Student: The target is a bacterial GNAT family acetyltransferase.

Target sequence: MIDKDKFHMFNYIKKEEYTGSMEGMRYMLRKKEGEEVRLEAVIWPEPYGYGATPEQKKQRMEFDFSARGLEEAVDWMNEQYVEQRDLWGVIK

Starting minibinder: SLEELVKENEGKVFSIREILSRLEKNYSSLSEEEKELFELMKELKKELLKKGYIDSPDEFFDAKFLLRIIIAAGGGKFSDEVIERLFRLIQN

Folding the sequences together gives this model.
């Protein structure tokens, strides 16, 4: 399961996209500009990076741009890891 | 074994940029074997980018995923012993 130090991760995301991995699930956490600033979580199956992965394989969700929103984003990603297990890490 | 290496590094987060930066700063302290492994890691970084496994050396990985993409980038050319020695260099 994705485990993170919320203070360090959120401070990182203020400046740069955070891209990580959890077994066969790849993920990105980023600031999303708009009418208000949001936190976007993106998940997709291995083995390729964000740029080389087709959009149809990416799943996205938005959260409040805050430490609480980050906590909710991580909870959502961990939930999707379990709920959509057949998409991640097809080969061990 | 590679399985033992993954277990030893459970919970750790790896960045290829950080690994290479640290080894470069400490280059004069590396043995001849360690210098060869450093050059191998630089070559593998290039392959990871070329093949689309990563978009940037700044991405973060768990040990299991990092090991898996390193093996894939090597194209099956390197023994488990070489991969193990490489990983022991980068985990420091």
């Amino acid at each position: 399961m994705i485990d993170k130090d919320k203070f360090h991760m959120f401070n990182y995301i203020k400046k740069e996209e955070y891209t990580g991995s959890m077994e066969g699930m790849r993920y990105m956490l980023r600031k999303k500009e708009g009418e208000e600033v949001r936190l976007e979580a993106v998940i997709w199956p291995e083995p390729y990076g964000y740029g080389a992965t087709p959009e149809q394989k990416k799943q996205r969700m938005e959260f409040d741009f805050s430490a609480r929103g980050l906590e909710e984003a991580v909870d959502w990603m961990n939930e999707q890891y379990v709920e959509q297990r057949d998409l991640w890490g097809v080969i061990k | 074994s590679l399985e033992e290496l993954v277990k030893e590094n459970e919970g750790k987060v790896f960045s290829i940029r950080e690994i290479l930066s640290r080894l470069e700063k400490n280059y004069s302290s590396l043995s001849e074997e360690e210098k060869e492994l450093f050059e191998l890691m630089k070559e593998l970084k290039k392959e990871l980018l070329k093949k689309g496994y990563i978009d940037s050396p700044d991405e973060f990985f768990d040990a299991k995923f990092l090991l898996r993409i390193i093996i894939a980038a090597g194209g099956g050319k390197f023994s488990d012993e070489v991969i193990e020695r490489l990983f022991r260099l980068i985990q420091n």

Tutor: Every structure here, and every verdict on whether an edit strengthens, weakens or maintains binding, comes from computation rather than measurement.

Student: The first variant is Phe60Gln/Asp62Gln. Binder Phe60 rests against target Tyr12 and Tyr18 and pairs its backbone with Thr19, while binder Asp62 hydrogen-bonds to target Ser21 and Glu23. What happens?

Tutor: It ranks far below the starting design, which remains the current lead. No reliable bound arrangement emerges. Glutamine may be a poor substitute for a ring between two tyrosines, but either edit could be responsible.

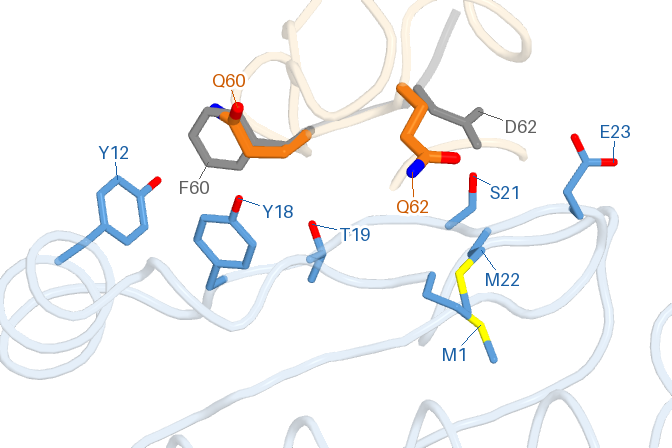
Phe60Gln/Asp62Gln near target Tyr12, Tyr18, Ser21 and Glu23, with old side chains gray, new ones orange and target residues blue. The close-ups each come from a single predicted structure, whose polar contacts are dashed; some don't hold up in repeat predictions, and the text doesn't count them.

Student: What about Glu59Leu/Asp62Gly? Besides the same aspartate, it replaces binder Glu59, which touches target Thr19 and forms a salt bridge with Arg26.

Tutor: Predicted binding is reduced. Leu59 lies against target Thr19 and Gly20, and Gly62 only grazes Ser21. New contacts appear, including a backbone bond from binder Phe60 to target Ser21, but apparently cannot offset losing the salt bridge and the hydrogen bonds at position 62.

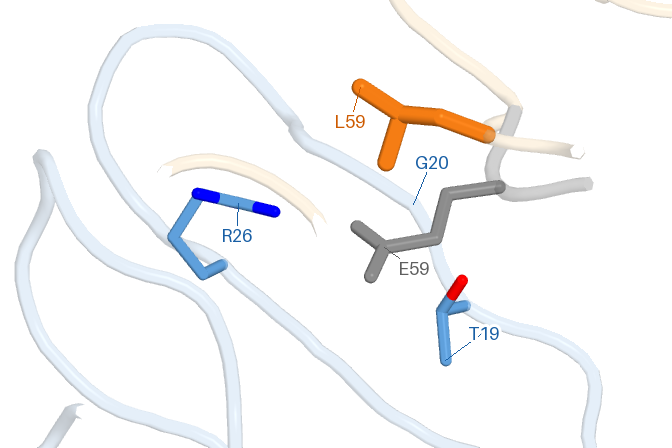
Glu59Leu beside target Thr19, Gly20 and Arg26.

Student: Val13Met/Glu59Lys changes that glutamate along with binder Val13, a loop residue in faint contact with target Tyr18. How does it fare?

Tutor: It is expected to be a much weaker binder, and its placement on the target is uncertain. Lysine would plausibly repel target Arg26, though the methionine may contribute too.

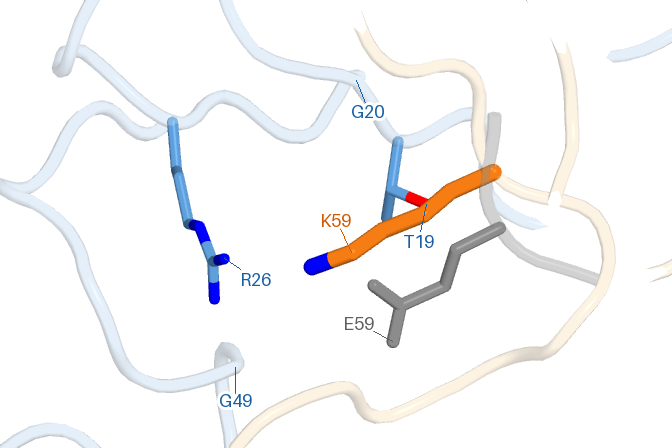
Glu59Lys with target Thr19, Gly20, Arg26 and Gly49.

Student: And Val13Ala alone, at that light contact with target Tyr18?

Tutor: That is a large predicted loss, with no dependable model of the complex. So slight a contact does not explain so big an effect.

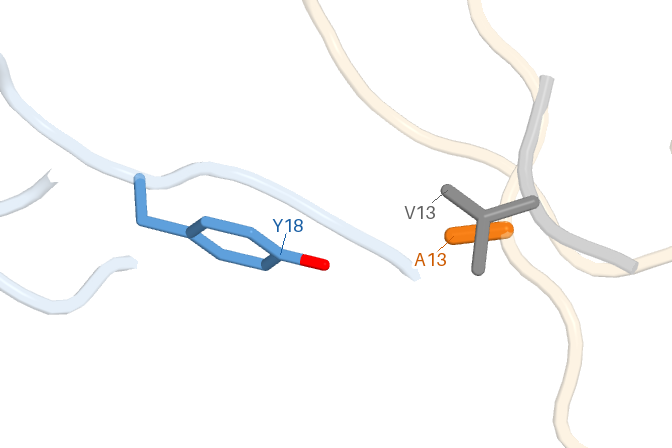
Val13Ala next to target Tyr18.

Student: Phe60Leu/Phe65Tyr alters the ring by the target tyrosines and also Phe65, which sits on the binder's fourth helix against target Ser21 and Arg26. What is the result?

Tutor: The pair is predicted to be strongly deleterious, and no convincing complex forms. Leucine may cover the tyrosines less well, or the added hydroxyl may fit poorly at position 65.

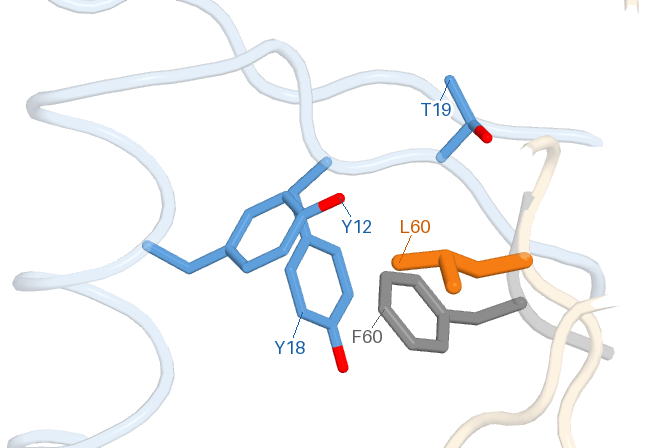
Phe60Leu among target Tyr12, Tyr18 and Thr19.

Student: What if the only edit is Phe60Ile, facing target Tyr12 and Tyr18?

Tutor: It ranks far lower and cannot be placed with confidence. This single edit suggests that being hydrophobic is not enough here. The tyrosines probably favor a flat ring, and isoleucine's branching near the backbone may disturb the pairing with target Thr19.

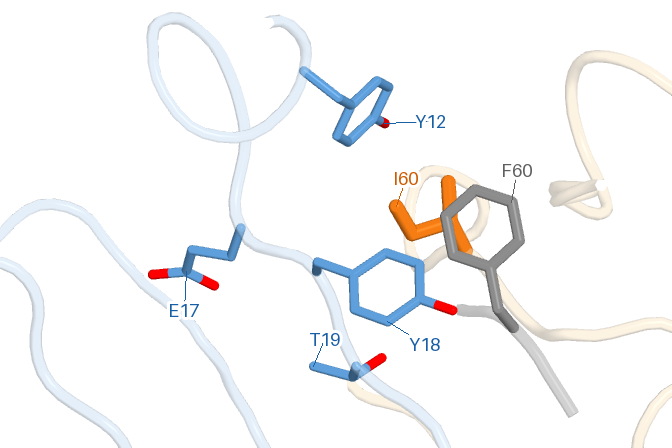
Phe60Ile with target Tyr12, Glu17, Tyr18 and Thr19.

Student: Val13Asn puts an amide where the valine brushes target Tyr18. How does that compare?

Tutor: Predicted binding is improved, and this becomes the current lead. Asn13 hydrogen-bonds to target Tyr27 and the backbone of Ser21, which valine's side chain cannot do, and that may explain the gain. Elsewhere, binder Phe61 settles against target Arg26, while binder Lys64 loses its salt bridge to target Glu23.

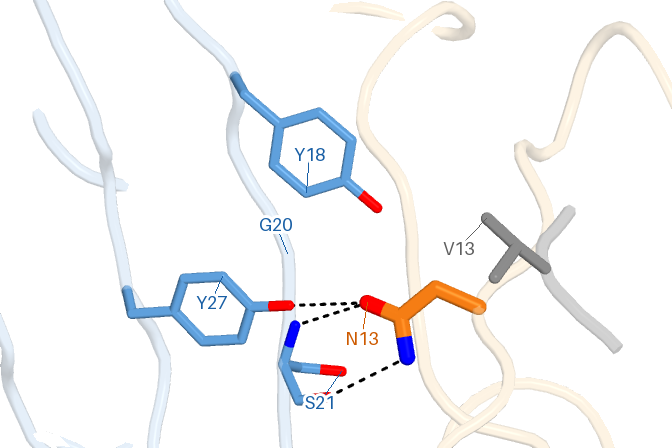
Val13Asn near target Tyr18, Gly20, Ser21 and Tyr27.

Student: With Asn13 carried forward, what does Gln91Ser do? Gln91, on the binder's fifth helix, has no lasting contact with the target.

Tutor: It brings a large predicted loss. Ser91 makes no consistent contact either. Binder Lys64 regains its salt bridge, but Asn13 loses its bond to target Tyr27, and Asp62 no longer lies against target Met22 and Glu23. The contacts do not reveal how a remote edit causes this.

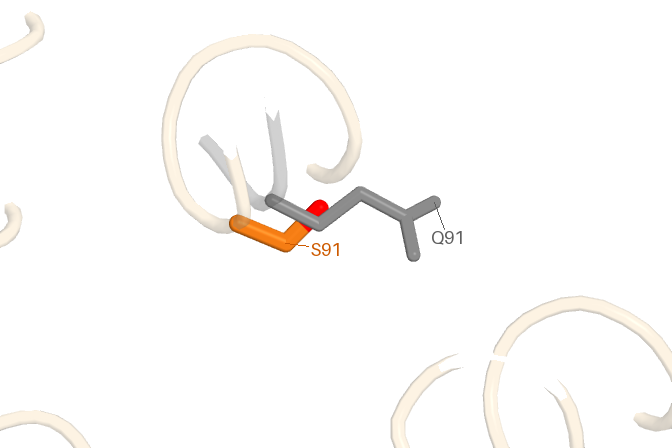
Gln91Ser, with no target residue close enough to draw.

Student: How about Glu10Lys/Phe61Leu? Both are in binder loops, where Glu10 just reaches target Met1 and Phe61 leans on target Arg26.

Tutor: This variant ranks far higher and becomes the current lead, keeping Asn13. Lys10 only skims target Glu23, and Leu61 does the same with Ser21. Binder Phe60 gains a backbone bond to target Ser21, while Asn13 loses its bond there. Perhaps the smaller leucine lets the loop align with the target strand, and lysine may suit the acidic Glu23. Neither edit can be credited alone.

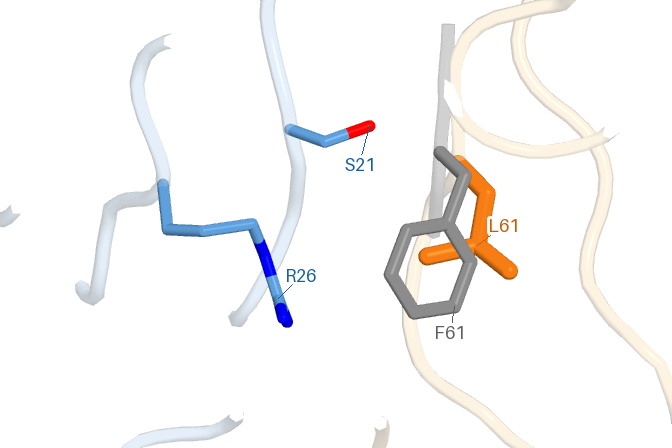
Phe61Leu beside target Ser21 and Arg26.

Student: In this lead, binder Phe65 contacts target Ser21, Arg26, Glu46 and Pro47. What follows from Phe65Met?

Tutor: Predicted binding is sharply reduced. Of those four partners, methionine keeps only Arg26. A broad, rigid ring seems to span this patch in a way that a slender, flexible chain cannot.

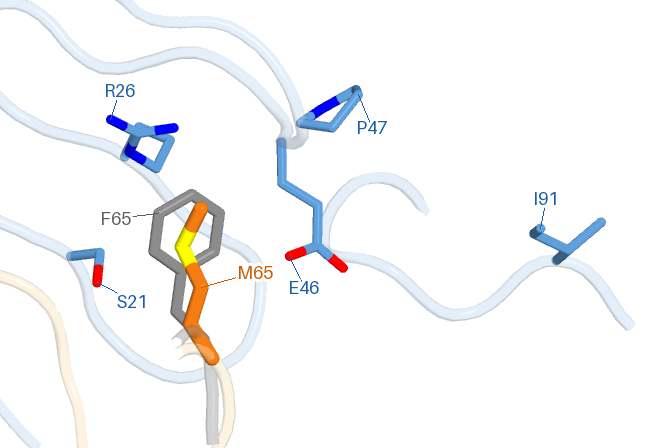
Phe65Met with target Ser21, Arg26, Glu46 and Pro47.

Student: And Asn13Gln/Phe60Leu? Binder Asn13 now hardly meets target Ser21, while Phe60 contacts both target tyrosines and pairs with the backbones of Thr19 and Ser21.

Tutor: It is expected to be a far weaker binder. Gln13 hydrogen-bonds to target Ser21 and Tyr27, but Leu60 loses Tyr12 and the bond to Thr19. The missing ring is the likelier cause, given Phe60Ile, although the two edits are not separated.

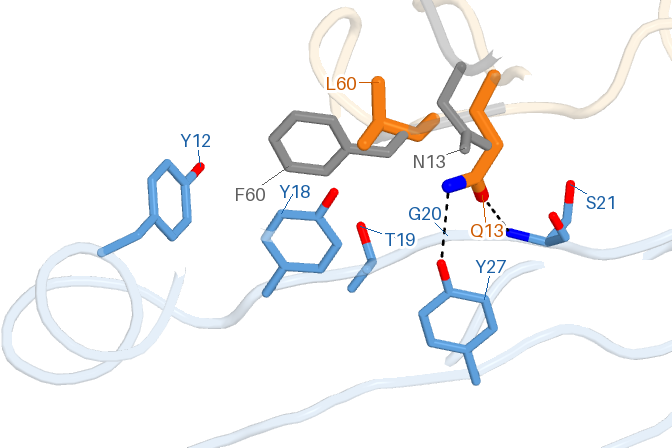
Asn13Gln/Phe60Leu near target Tyr12, Tyr18, Ser21 and Tyr27.

Student: Binder Asp62 nestles against target Ser21, Met22 and Glu23 and hydrogen-bonds to all three, despite sharing Glu23's charge. What does Asp62Ser give?

Tutor: A large predicted loss. Ser62 retains only its backbone bond to target Ser21, and binder Phe60 loses its backbone pairing with that residue. Aspartate's carboxylate can accept several hydrogen bonds at once, which probably outweighs the nearby repulsion.

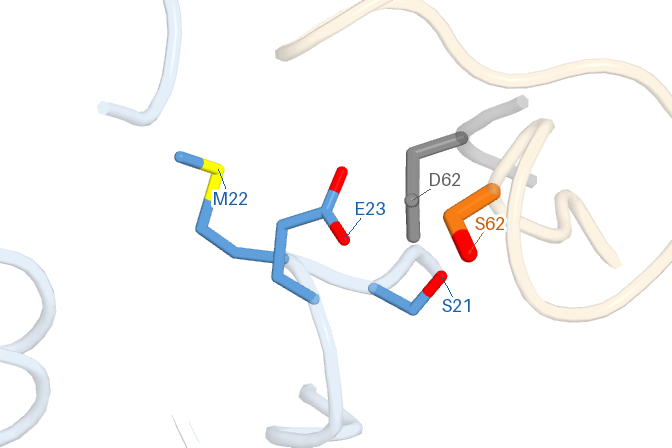
Asp62Ser alongside target Ser21, Met22 and Glu23.

Student: Phe60Tyr/Lys64Ser adds a hydroxyl to the ring facing the target tyrosines and shortens a binder helix residue that rests on target Glu23. Where does it rank?

Tutor: Far lower than the current lead. Tyr60 keeps target Tyr18 but loses Tyr12 and both backbone bonds, and Ser64 makes no stable contact. The hydroxyl may push the ring out of position, though losing the lysine could also matter.

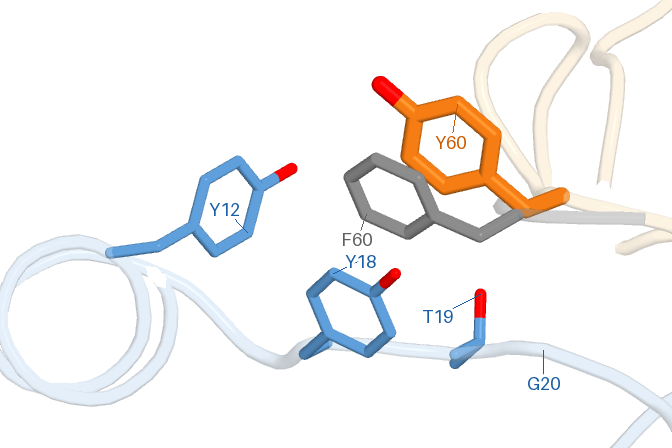
Phe60Tyr with target Tyr12, Tyr18, Thr19 and Gly20.

Student: What about Gly52Ile/Asp55Leu? In the binder's loop, Gly52 pairs its backbone with target Gly49, and Asp55 hydrogen-bonds to the backbone of target Tyr50 and Gly51.

Tutor: It is predicted to be highly deleterious, with no trustworthy bound structure. Leucine's side chain cannot accept those hydrogen bonds, and isoleucine may prevent a backbone shape that glycine allows.

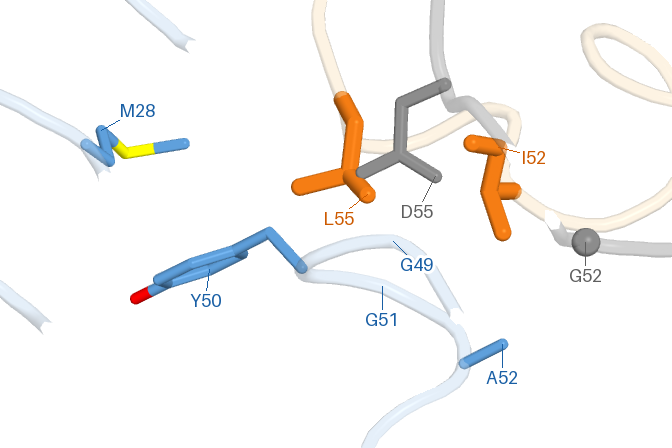
Gly52Ile/Asp55Leu laid onto the earlier design's pose, near target Gly49, Tyr50, Gly51 and Ala52.

Student: Asp55Glu/Leu61Phe lengthens that aspartate and restores phenylalanine where Leu61 lightly touches target Ser21. What is the effect?

Tutor: Predicted binding is greatly reduced. Glu55 bonds to target Gly51 but not Tyr50. Phe61 returns to target Arg26, and binder Phe60 loses its backbone bond to Ser21. That fits the idea that leucine helps the loop align, but glutamate's extra length may share the blame.

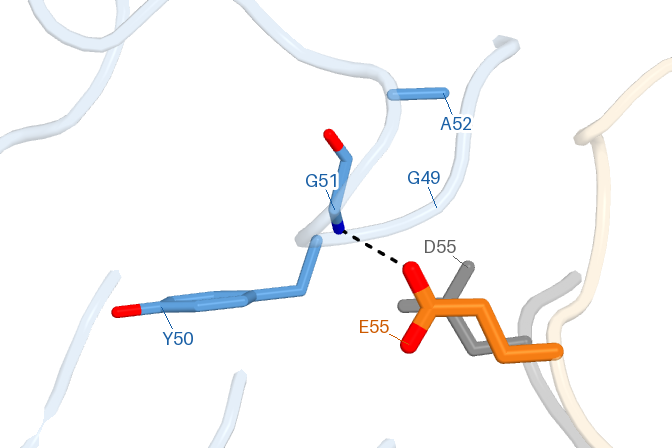
Asp55Glu beside target Gly49, Tyr50, Gly51 and Ala52.

Student: How does Glu59Lys/Arg68Lys do? Binder Glu59 still touches target Thr19 and pairs with Arg26, while Arg68, on the fourth helix, lies against target Ile91.

Tutor: It ranks far lower, and its bound position is unresolved. Both variants with Lys59 behave this way, consistent with repulsion from target Arg26, though neither isolates that edit.

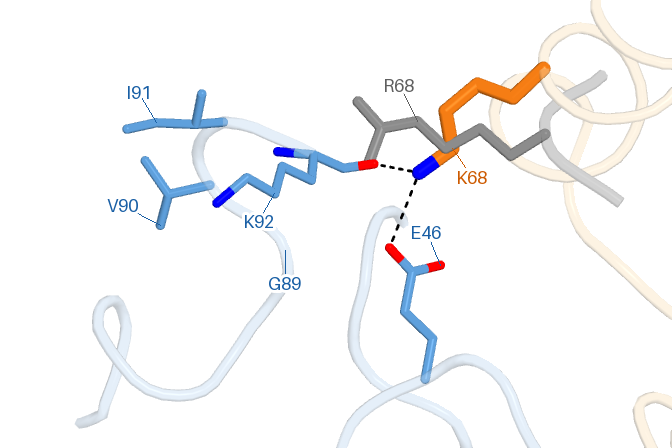
Arg68Lys near target Glu46, Val90, Ile91 and Lys92.

Student: Which design is best overall?

Tutor: The one carrying Glu10Lys/Val13Asn/Phe61Leu. It is expected to be a far stronger binder than the start, and its interface is modelled with confidence.

Final sequence: SLEELVKENKGKNFSIREILSRLEKNYSSLSEEEKELFELMKELKKELLKKGYIDSPDEFLDAKFLLRIIIAAGGGKFSDEVIERLFRLIQN

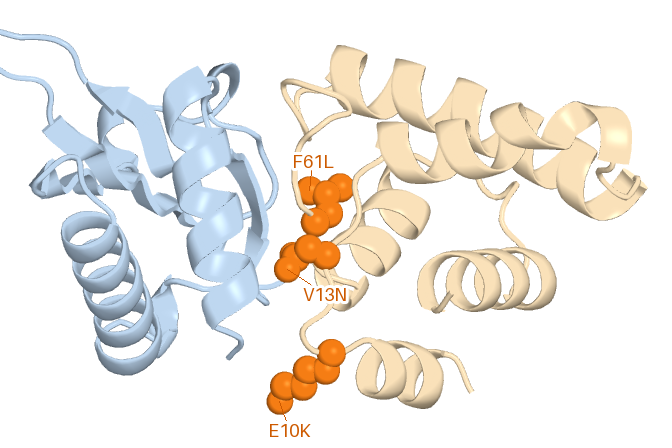
The final complex, with the target pale blue, the binder pale orange and side chains that differ from the start as orange spheres.

Student: So what does this target want from a binder?

Tutor: The predictions favor a loop that pairs its backbone with the target strand at Thr19 and Ser21. Single edits support phenylalanine at binder position 60 against target Tyr12 and Tyr18, aspartate at 62 bonding to target Ser21 through Glu23, and phenylalanine at 65 spanning target Ser21, Arg26, Glu46 and Pro47. At binder position 13, asparagine is preferred to valine or alanine.

Paired edits point, less firmly, to Glu59 opposite target Arg26, Gly52 and Asp55 along the target backbone from Gly49 to Gly51, and Lys10 together with Leu61. Binder Tyr53 also sits against target Pro47 and Tyr48, but no variant tests it.

The predictions disfavor replacing the rings at 60 and 65 with nonaromatic chains, placing a positive charge opposite target Arg26, and changing the reach of either aspartate. They also caution against assuming that a binder residue away from the interface, such as Gln91, is free to change.